The starting design is a nanobody (VHH) of 116 residues, modelled against a CN hydrolase domain-containing protein from Pentapetalae.

Target sequence: MAGAHSVRVAVAQMTSINDLAANFATCSRLVKEAASAGAKLLCFPENFSYVGDKDADNIKIAEPLDGPIMQGYCSLARESSMWLSLGGFQEKGSDDARLCNTHVLLDDAGNIRSTYRKIHL

Starting nanobody: EVQLVESGGGLVQAGGSLGLSCSASGLDISKHFVGWYRQAPGKQREFVARILFEDFAIYADTVKGRFTISRDNAKNTVYLQMNSLKPEDTAVYYCSSLRTAKDFYWGQGTLVTVSS

The predicted pose of the binder on its target:
Amino acid sequence: MAGAHSVRVAVAQMTSINDLAANFATCSRLVKEAASAGAKLLCFPENFSYVGDKDADNIKIAEPLDGPIMQGYCSLARESSMWLSLGGFQEKGSDDARLCNTHVLLDDAGNIRSTYRKIHL
Amino acid sequence: EVQLVESGGGLVQAGGSLGLSCSASGLDISKHFVGWYRQAPGKQREFVARILFEDFAIYADTVKGRFTISRDNAKNTVYLQMNSLKPEDTAVYYCSSLRTAKDFYWGQGTLVTVSS
Repeated sequence: MAGAHSVRVAVAQMTSINDLAANFATCSRLVKEAASAGAKLLCFPENFSYVGDKDADNIKIAEPLDGPIMQGYCSLARESSMWLSLGGFQEKGSDDARLCNTHVLLDDAGNIRSTYRKIHL
Repeated sequence: EVQLVESGGGLVQAGGSLGLSCSASGLDISKHFVGWYRQAPGKQREFVARILFEDFAIYADTVKGRFTISRDNAKNTVYLQMNSLKPEDTAVYYCSSLRTAKDFYWGQGTLVTVSS
């Protein structure tokens, strides 16, 4: 008789602030805590990496998906052997005046496995 | 007033080594993403290395294994040790500091020339 297996999923409870470095430190701590609890997937909320005072702030710090901010989260997933669901990343759009709100799924080797760019109207 | 002042640039032979430093004033580098970018003549500025958290550092693929970023928080100084230098590493190297949209600073740059 085959046994049942389950995959533990955790949800990050965090309040993102207007501080990229502090938010990354918070995310790092939550990944460590989730891994210690036996989770294999950790889900982060919208704006997990940064919340500006206004839209222009978010555009100014926005980076492409292959930029150093995302590279940091990819490394975090790999180092912890954890799948990360990144609820809404501040992705640089097609020009410097545009911003995409992009969901990113990272696997436990630090690879981007899927993206969903929320539509601007 | 915030200032980032790079030093250590110069002329070096291919295969050689060079250490850059960036002295910060008016901010606490332990609270920022601190790093290095570079710009070769006629090219866009590109990412080199960044410290994200304590000793968690990331590197551009083109420099990984050859360059090492570090910092001394007591001296408020960021370093870039560059080994196994190649002619394509020739660029103006800029220190950067990022925390918020309003706390995004650049240094004046220091020129590194790698001769073949």

Residues are numbered sequentially along each chain, not by an antibody scheme. All structures and outcomes here come from computation, and none has been checked by experiment.

The nanobody lies across a mostly helical surface. Its CDR1 and CDR2 cover the target helix bearing Leu20, Ala21, Phe24 and Ala25, while CDR2 and framework residue Phe47 meet a second helix around Pro68 and Gln71. The binder's Arg50 forms a salt bridge with target Glu63. CDR3 runs from the target's Asn18 and Asp19 loop toward its Tyr50, Asp57 and Lys60. Each variant is built on the incumbent, the best design so far, and compared with it.

## Variant 1: positions 33 and 59

Phe33→Leu + Tyr59→Glu changes a CDR1 ring resting on target Leu20, Ala21 and Phe24, and a CDR2 residue hydrogen-bonded to the target's Gln71 through backbone. Computed binding falls sharply, and no reliable pose emerges. Leucine may cover the hydrophobic patch less well than phenylalanine, but the new negative charge could also contribute. The starting design stays.

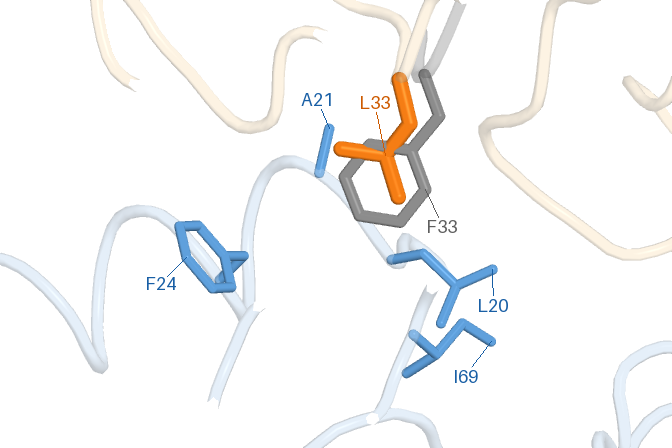
Phe33→Leu, with the old side chain in gray, the new one in orange, and target Leu20, Ala21, Phe24 and Ile69 in blue. Only one of the repeated predictions is pictured each time, with dashes for its possible hydrogen bonds; some don't hold up in repeat predictions, and the text doesn't count them.

## Variant 2: positions 33 and 58

Phe33→Ser + Ile58→Leu alters the same ring along with a CDR2 isoleucine that lies against target Pro68 and Gln71. The pair is predicted to be severely damaging, leaving the nanobody's placement uncertain. A small polar serine would probably leave the target's Leu20 and Phe24 poorly covered, though its share cannot be separated from the leucine's.

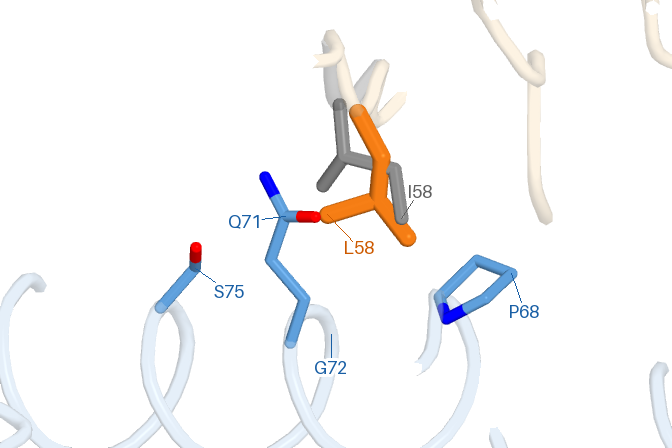
Ile58→Leu overlaid on the incumbent's pose, near target Pro68, Gln71, Gly72 and Ser75.

## Variant 3: position 98

Leu98→Gly removes the CDR3 side chain that touches target Leu20. This is predicted to destabilize the complex greatly, and the model finds no convincing arrangement. Glycine gives up a hydrophobic contact and makes the backbone more flexible, and either could unsettle the loop.

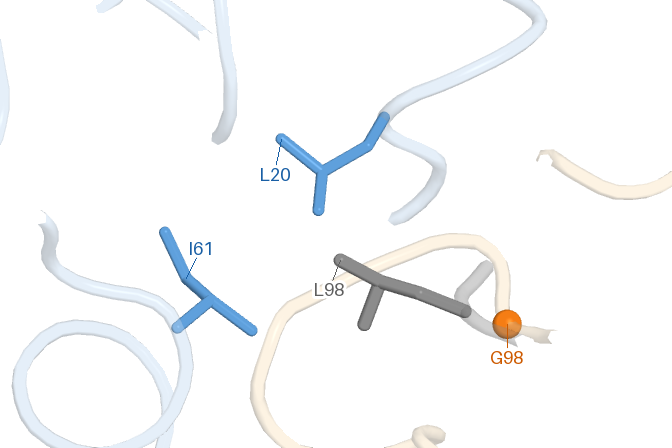
Leu98→Gly superimposed on the incumbent's pose, with target Leu20 and Ile61.

## Variant 4: position 58

Ile58→Glu puts an acid where the binder meets target Pro68 and Gln71. Computed binding drops steeply, with no trustworthy pose to inspect. A carboxylate pressed against a proline ring would lose water without gaining a charged partner, which suggests that this position needs a nonpolar side chain.

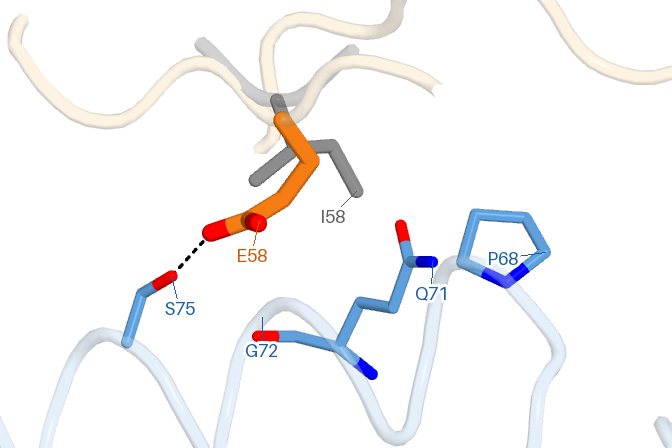
Ile58→Glu beside target Pro68, Gln71, Gly72 and Ser75.

## Variant 5: position 101

Ala101→Ile enlarges a CDR3 residue that sits against target Asp57 and Lys60 and makes backbone hydrogen bonds with target Tyr50 and Lys60. The swap is expected to hurt badly, and the complex cannot be modelled with confidence. Those bonds require a close approach, which a bulky side chain plausibly blocks.

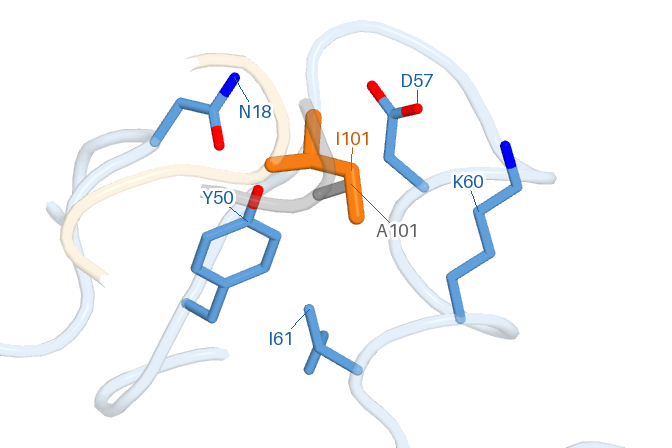
Ala101→Ile among target Asn18, Tyr50, Asp57, Lys60 and Ile61.

## Variant 6: position 98

Leu98→Ala trims the binder's contact with target Leu20 to a methyl group. It is predicted to weaken binding greatly, again without a dependable pose. Alanine lacks glycine's unusual flexibility, so the missing hydrophobic bulk is the likelier explanation for both results.

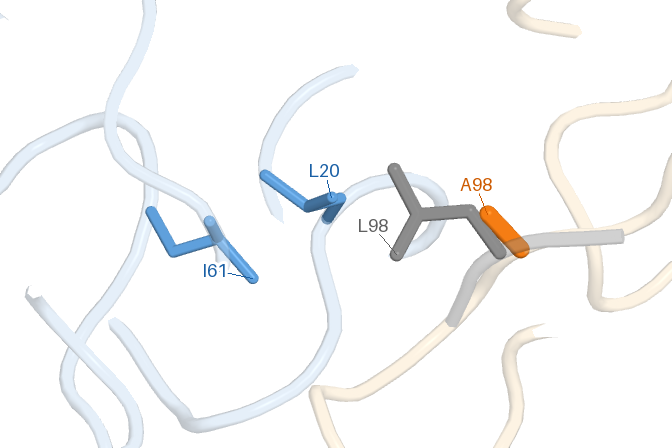
Leu98→Ala next to target Leu20 and Ile61.

## Variant 7: position 33

Phe33→Pro replaces the ring covering target Leu20, Ala21 and Phe24, with no accompanying swap. Computed binding goes far down, and no clear binding mode remains. This ties a large loss to position 33 alone, although proline may distort the binder's backbone as well as remove the aromatic surface.

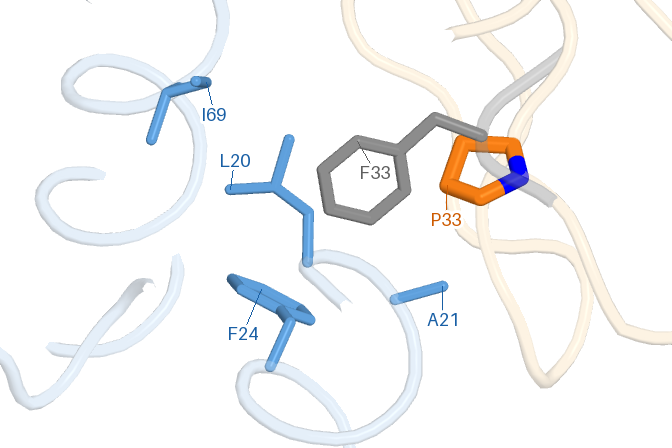
Phe33→Pro placed on the incumbent's pose, facing target Leu20, Ala21, Phe24 and Ile69.

## Variant 8: positions 52 and 98

Leu52→Tyr + Leu98→Arg replaces two binder leucines, which touch target Phe24 and Leu20 respectively. The combination is predicted to weaken binding, and the starting design remains the incumbent.

Tyr52 keeps target Phe24, adds Gly72 and hydrogen-bonds to the backbone of Pro68. Arg98 keeps target Leu20, reaches Ile61 and forms a salt bridge with Glu63. Elsewhere, binder Phe53 loses target Phe24 and binder Thr100 loses target Asn18. The larger side chains may win their contacts by displacing their neighbours.

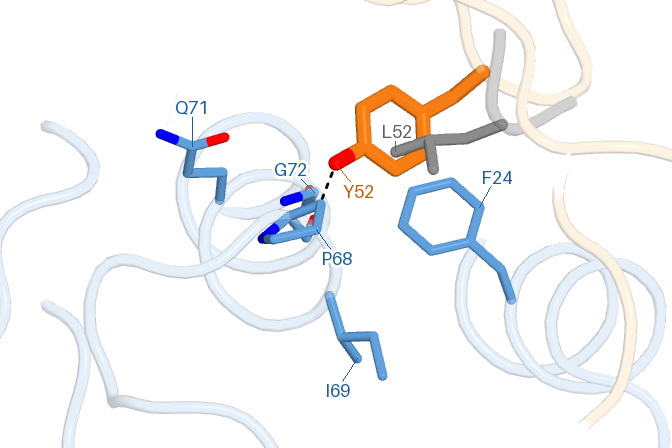
Leu52→Tyr with target Phe24, Pro68, Ile69, Gln71 and Gly72.

## Variant 9: positions 52 and 99

Leu52→Glu + Arg99→Phe changes a contact with target Phe24 and a CDR3 arginine that forms a salt bridge with target Asp19 and a backbone-to-backbone hydrogen bond with Leu20. Together they are predicted to be very damaging, and the pose becomes unreliable. Placing an acid beside an aromatic ring and removing an aspartate's charged partner are both plausible causes.

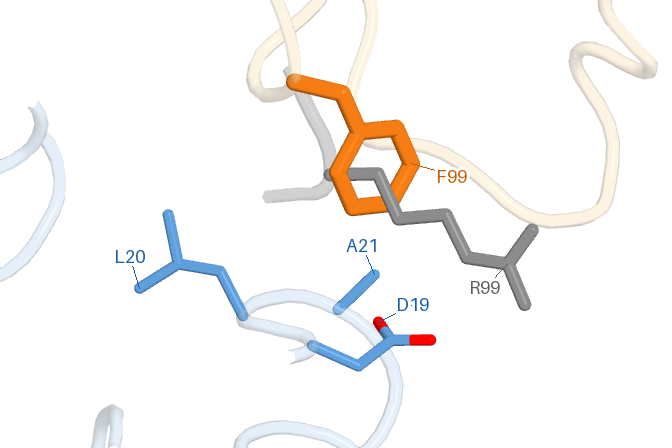
Arg99→Phe overlaid on the incumbent's pose, by target Asp19, Leu20 and Ala21.

## Variant 10: position 100

Thr100→Ser takes a methyl group off the CDR3 residue touching target Asn18. Computed binding goes up, and this variant becomes the incumbent. Ser100 holds on to Asn18 and also meets the target's Tyr50. The slimmer side chain probably lets the loop settle more closely between them while keeping a hydroxyl suited to polar surroundings.

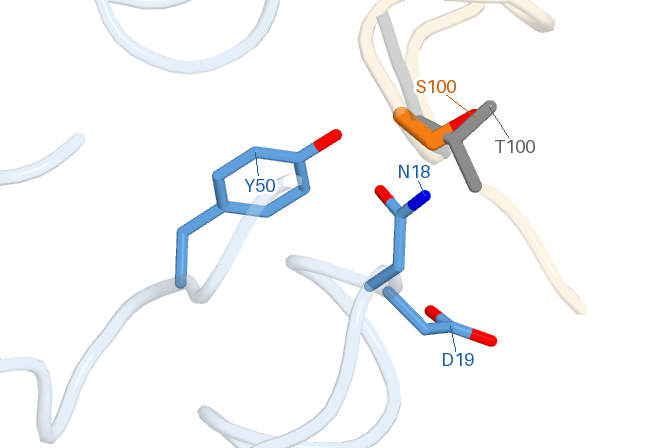
Thr100→Ser alongside target Asn18, Asp19 and Tyr50.

## Variant 11: positions 58 and 100

Ile58→Leu + Ser100→Lys changes the isoleucine, now touching target Pro68, Gln71 and Gly72, and the new serine by target Asn18 and Tyr50. The pair is expected to hurt considerably and yields no credible pose. Lysine may be too long for a site where serine is favored over threonine, but the leucine could share the blame.

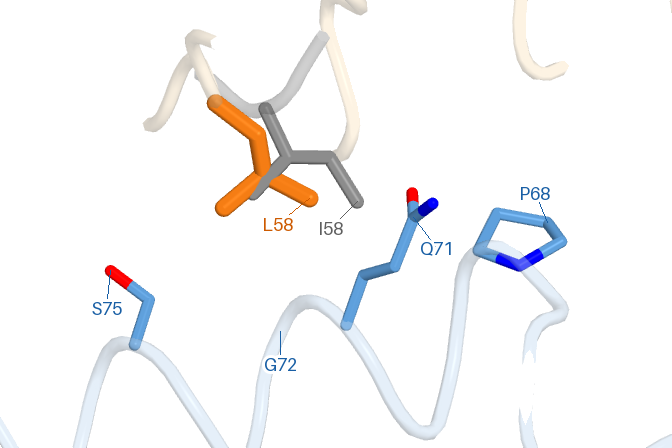
Ile58→Leu against target Pro68, Gln71, Gly72 and Ser75.

## Variant 12: positions 100 and 101

Ser100→Asn + Ala101→Tyr enlarges adjacent CDR3 residues that together contact target Asn18, Tyr50, Asp57 and Lys60. This is predicted to destabilize the complex severely, with no well-defined placement for the binder. Crowding would fit the other results at both positions, though neither swap is tested alone.

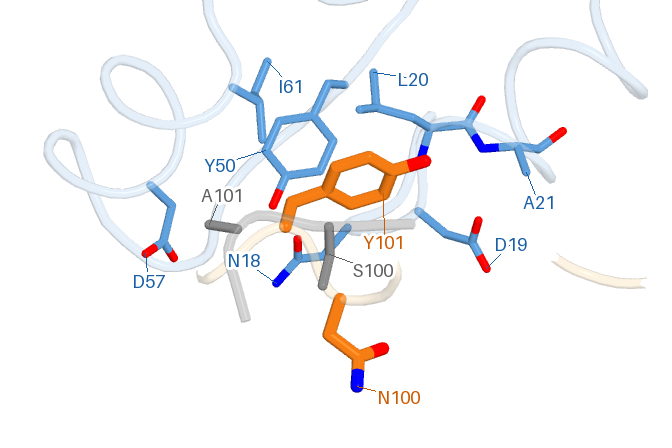
Ser100→Asn + Ala101→Tyr laid onto the incumbent's pose, with target residues including Asn18, Tyr50, Asp57 and Ile61.

## Variant 13: positions 53 and 58

Phe53→His + Ile58→Val alters two CDR2 residues, the first currently touching target Phe24 and the second Pro68, Gln71 and Gly72. The pair is predicted to strengthen binding, and both swaps enter the incumbent.

His53 contacts target Phe24 and Ala25, while Val58 keeps Pro68 and Gln71 but lets go of Gly72. Histidine offers a smaller, more polar ring, and valine preserves isoleucine's nonpolar, β-branched shape. A slimmer CDR2 may sit more comfortably on the helices, but the gain cannot be assigned to either swap.

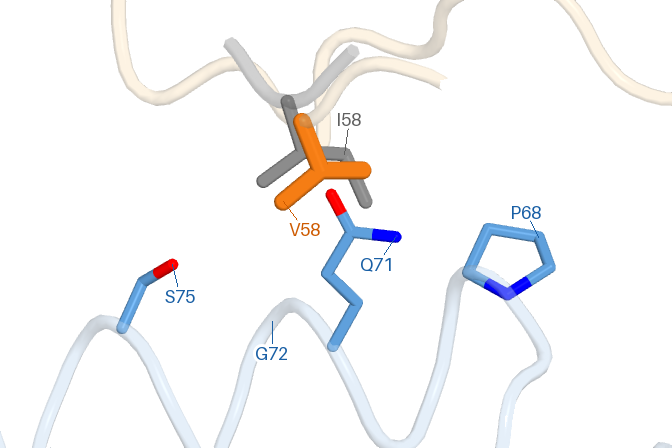
Ile58→Val near target Pro68, Gln71, Gly72 and Ser75.

## Variant 14: positions 33 and 50

Phe33→Leu + Arg50→Ser replaces the ring on target Leu20, Ala21 and Phe24, plus the arginine that pairs with target Glu63 and leans on Pro68. Computed binding goes down by a wide margin. Leu33 still reaches Leu20 and Ala21 but misses Phe24, and Ser50 only grazes Pro68, with no salt bridge. The binder thus loosens its hold on both helices, which likely explains the drop.

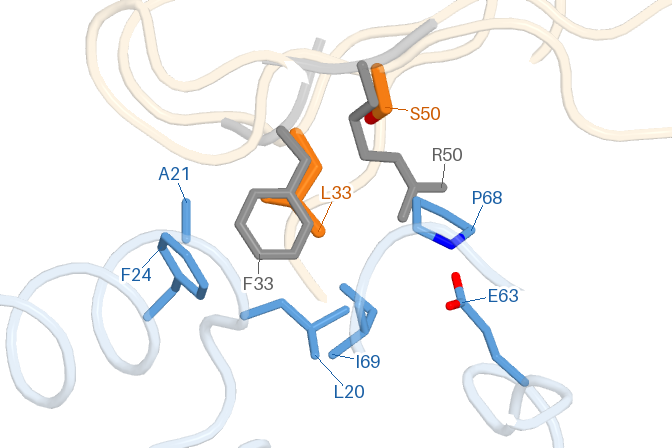
Phe33→Leu + Arg50→Ser with target Leu20, Ala21, Phe24, Glu63, Pro68 and Ile69.

## Variant 15: positions 58 and 98

Val58→Leu + Leu98→Met makes nonpolar substitutions opposite target Pro68 and Gln71, and opposite target Leu20. The result is predicted to be damaging, so the incumbent stands. Both new residues keep the old partners, with Leu58 adding target Gly72 and Met98 adding target Ile61. These contacts do not explain the loss, though a poorer fit of side-chain shape is possible.

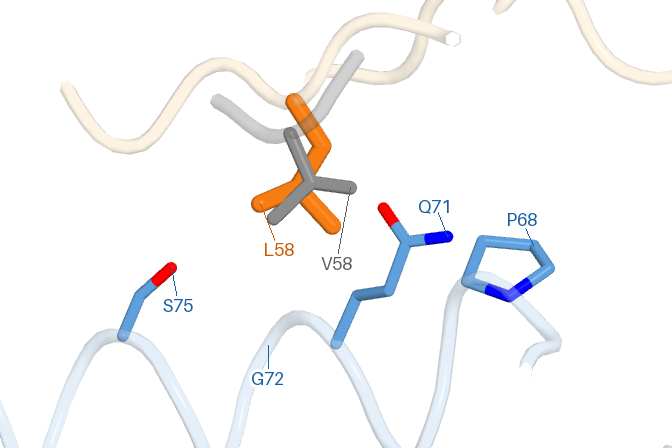
Val58→Leu beside target Pro68, Gln71, Gly72 and Ser75.

## Variant 16: positions 32 and 56

His32→Tyr + Phe56→Val changes a CDR1 residue that just brushes target Ala21 and a CDR2 ring now spread over target Phe24, Ser75, Leu76 and Glu79. The combination is predicted to be advantageous and is carried forward as the incumbent.

Tyr32 remains at the fringe of Ala21, and Val56 retains only Phe24. The contacts offer no clear reason for the gain. The large ring may have been an awkward fit, or tyrosine may support the binder's own CDR1 conformation.

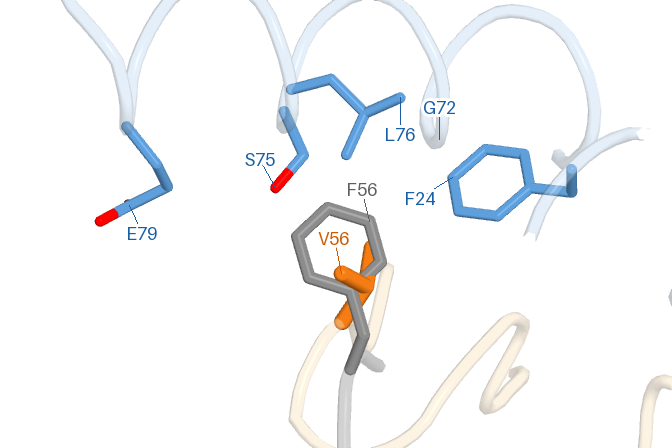
Phe56→Val with target Phe24, Gly72, Ser75, Leu76 and Glu79.

## Variant 17: positions 33 and 50

Phe33→Tyr + Arg50→Phe adds a hydroxyl to the ring on target Leu20, Ala21 and Phe24 and replaces the arginine contacting target Glu63 and Pro68. The swaps are predicted to weaken binding greatly and are not kept.

Tyr33 keeps the old contacts and adds target Ile69, while Phe50 touches Pro68 but cannot form the salt bridge. The binder's Tyr37 now hydrogen-bonds to target Glu63, and its Phe47 and Leu98 gain target Gly67 and Ile69 respectively. However, its Leu52 loses target Gly72 and its Ser100 loses target Asn18. As in variant 14, the missing salt bridge is a likely cost, but position 33 changes in both cases too.

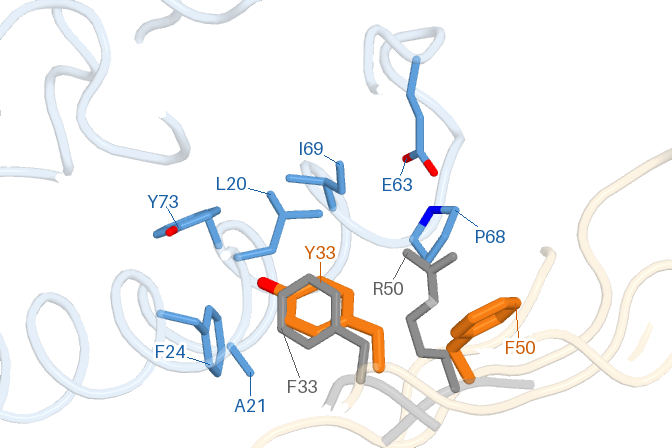
Phe33→Tyr + Arg50→Phe amid target residues including Leu20, Phe24, Glu63, Pro68 and Ile69.

## Variant 18: position 59

Tyr59→Arg places a positive charge at a CDR2 position that by now has only glancing contact with target Gln71. The swap is predicted to be tolerated, with computed binding essentially unchanged, and the incumbent stays. Arg59 is just as distant from Gln71, suggesting that this side chain contributes little to the interface.

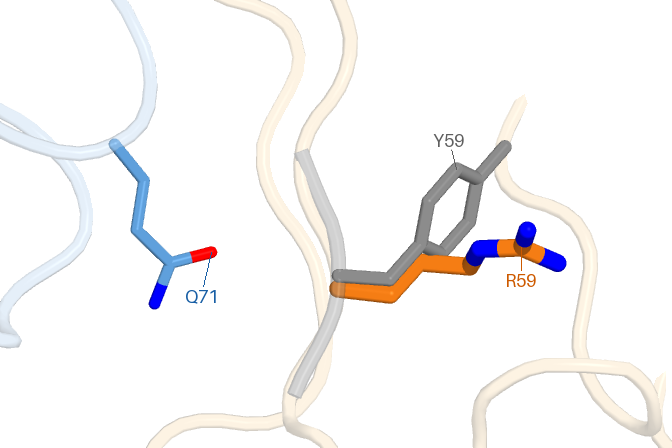
Tyr59→Arg and target Gln71.

## The resulting design

The best design overall is variant 16, which differs from the start by His32→Tyr + Phe53→His + Phe56→Val + Ile58→Val + Thr100→Ser. Its computed binding is far stronger than the starting design's, and its interface is modelled with confidence.

Final nanobody: EVQLVESGGGLVQAGGSLGLSCSASGLDISKYFVGWYRQAPGKQREFVARILHEDVAVYADTVKGRFTISRDNAKNTVYLQMNSLKPEDTAVYYCSSLRSAKDFYWGQGTLVTVSS

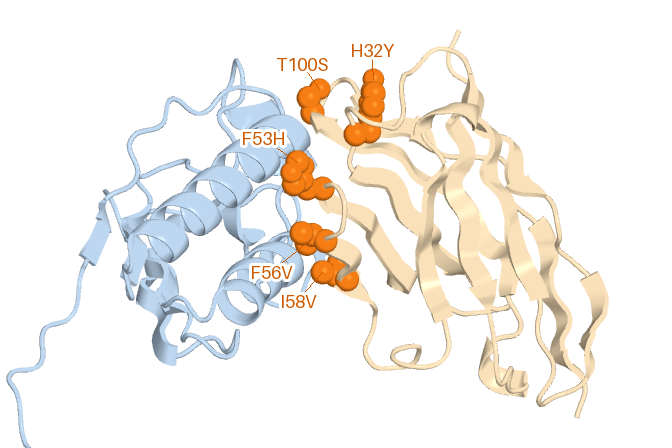
The whole final complex, with the target in pale blue, the binder in pale orange and the side chains that differ from the start as orange spheres.

## What this target wants from a binder

The predictions favor hydrophobic cover for the target's Leu20, Ala21 and Phe24, supplied by binder Phe33, Leu52 and Leu98. Every variant altering one of these fares worse, with single-swap evidence at 33 and 98. They also favor keeping binder Arg50 opposite target Glu63, with Phe47 beside it on target Pro68, although Arg50 is only changed in pairs and Phe47 is never varied.

In CDR3, the models prefer small residues, Ser100 and Ala101, which let the loop lie close to target Asn18, Tyr50, Asp57 and Lys60. Binder Arg99 keeps its contact with target Asp19 and its backbone bond to Leu20, though the final model lacks the original salt bridge. In CDR2, compact residues are favored: a nonpolar, β-branched valine at 58, with His53 and Val56, each introduced alongside another swap. Position 59 accepts tyrosine or arginine.

The predictions argue against shrinking 33 or 98, putting an acid at 58, and adding bulk at 100 or 101. Leucine at 58 appears only in paired variants, all of which lose ground. Extra contacts alone are a poor guide here, since each modelled improvement includes a side chain becoming smaller.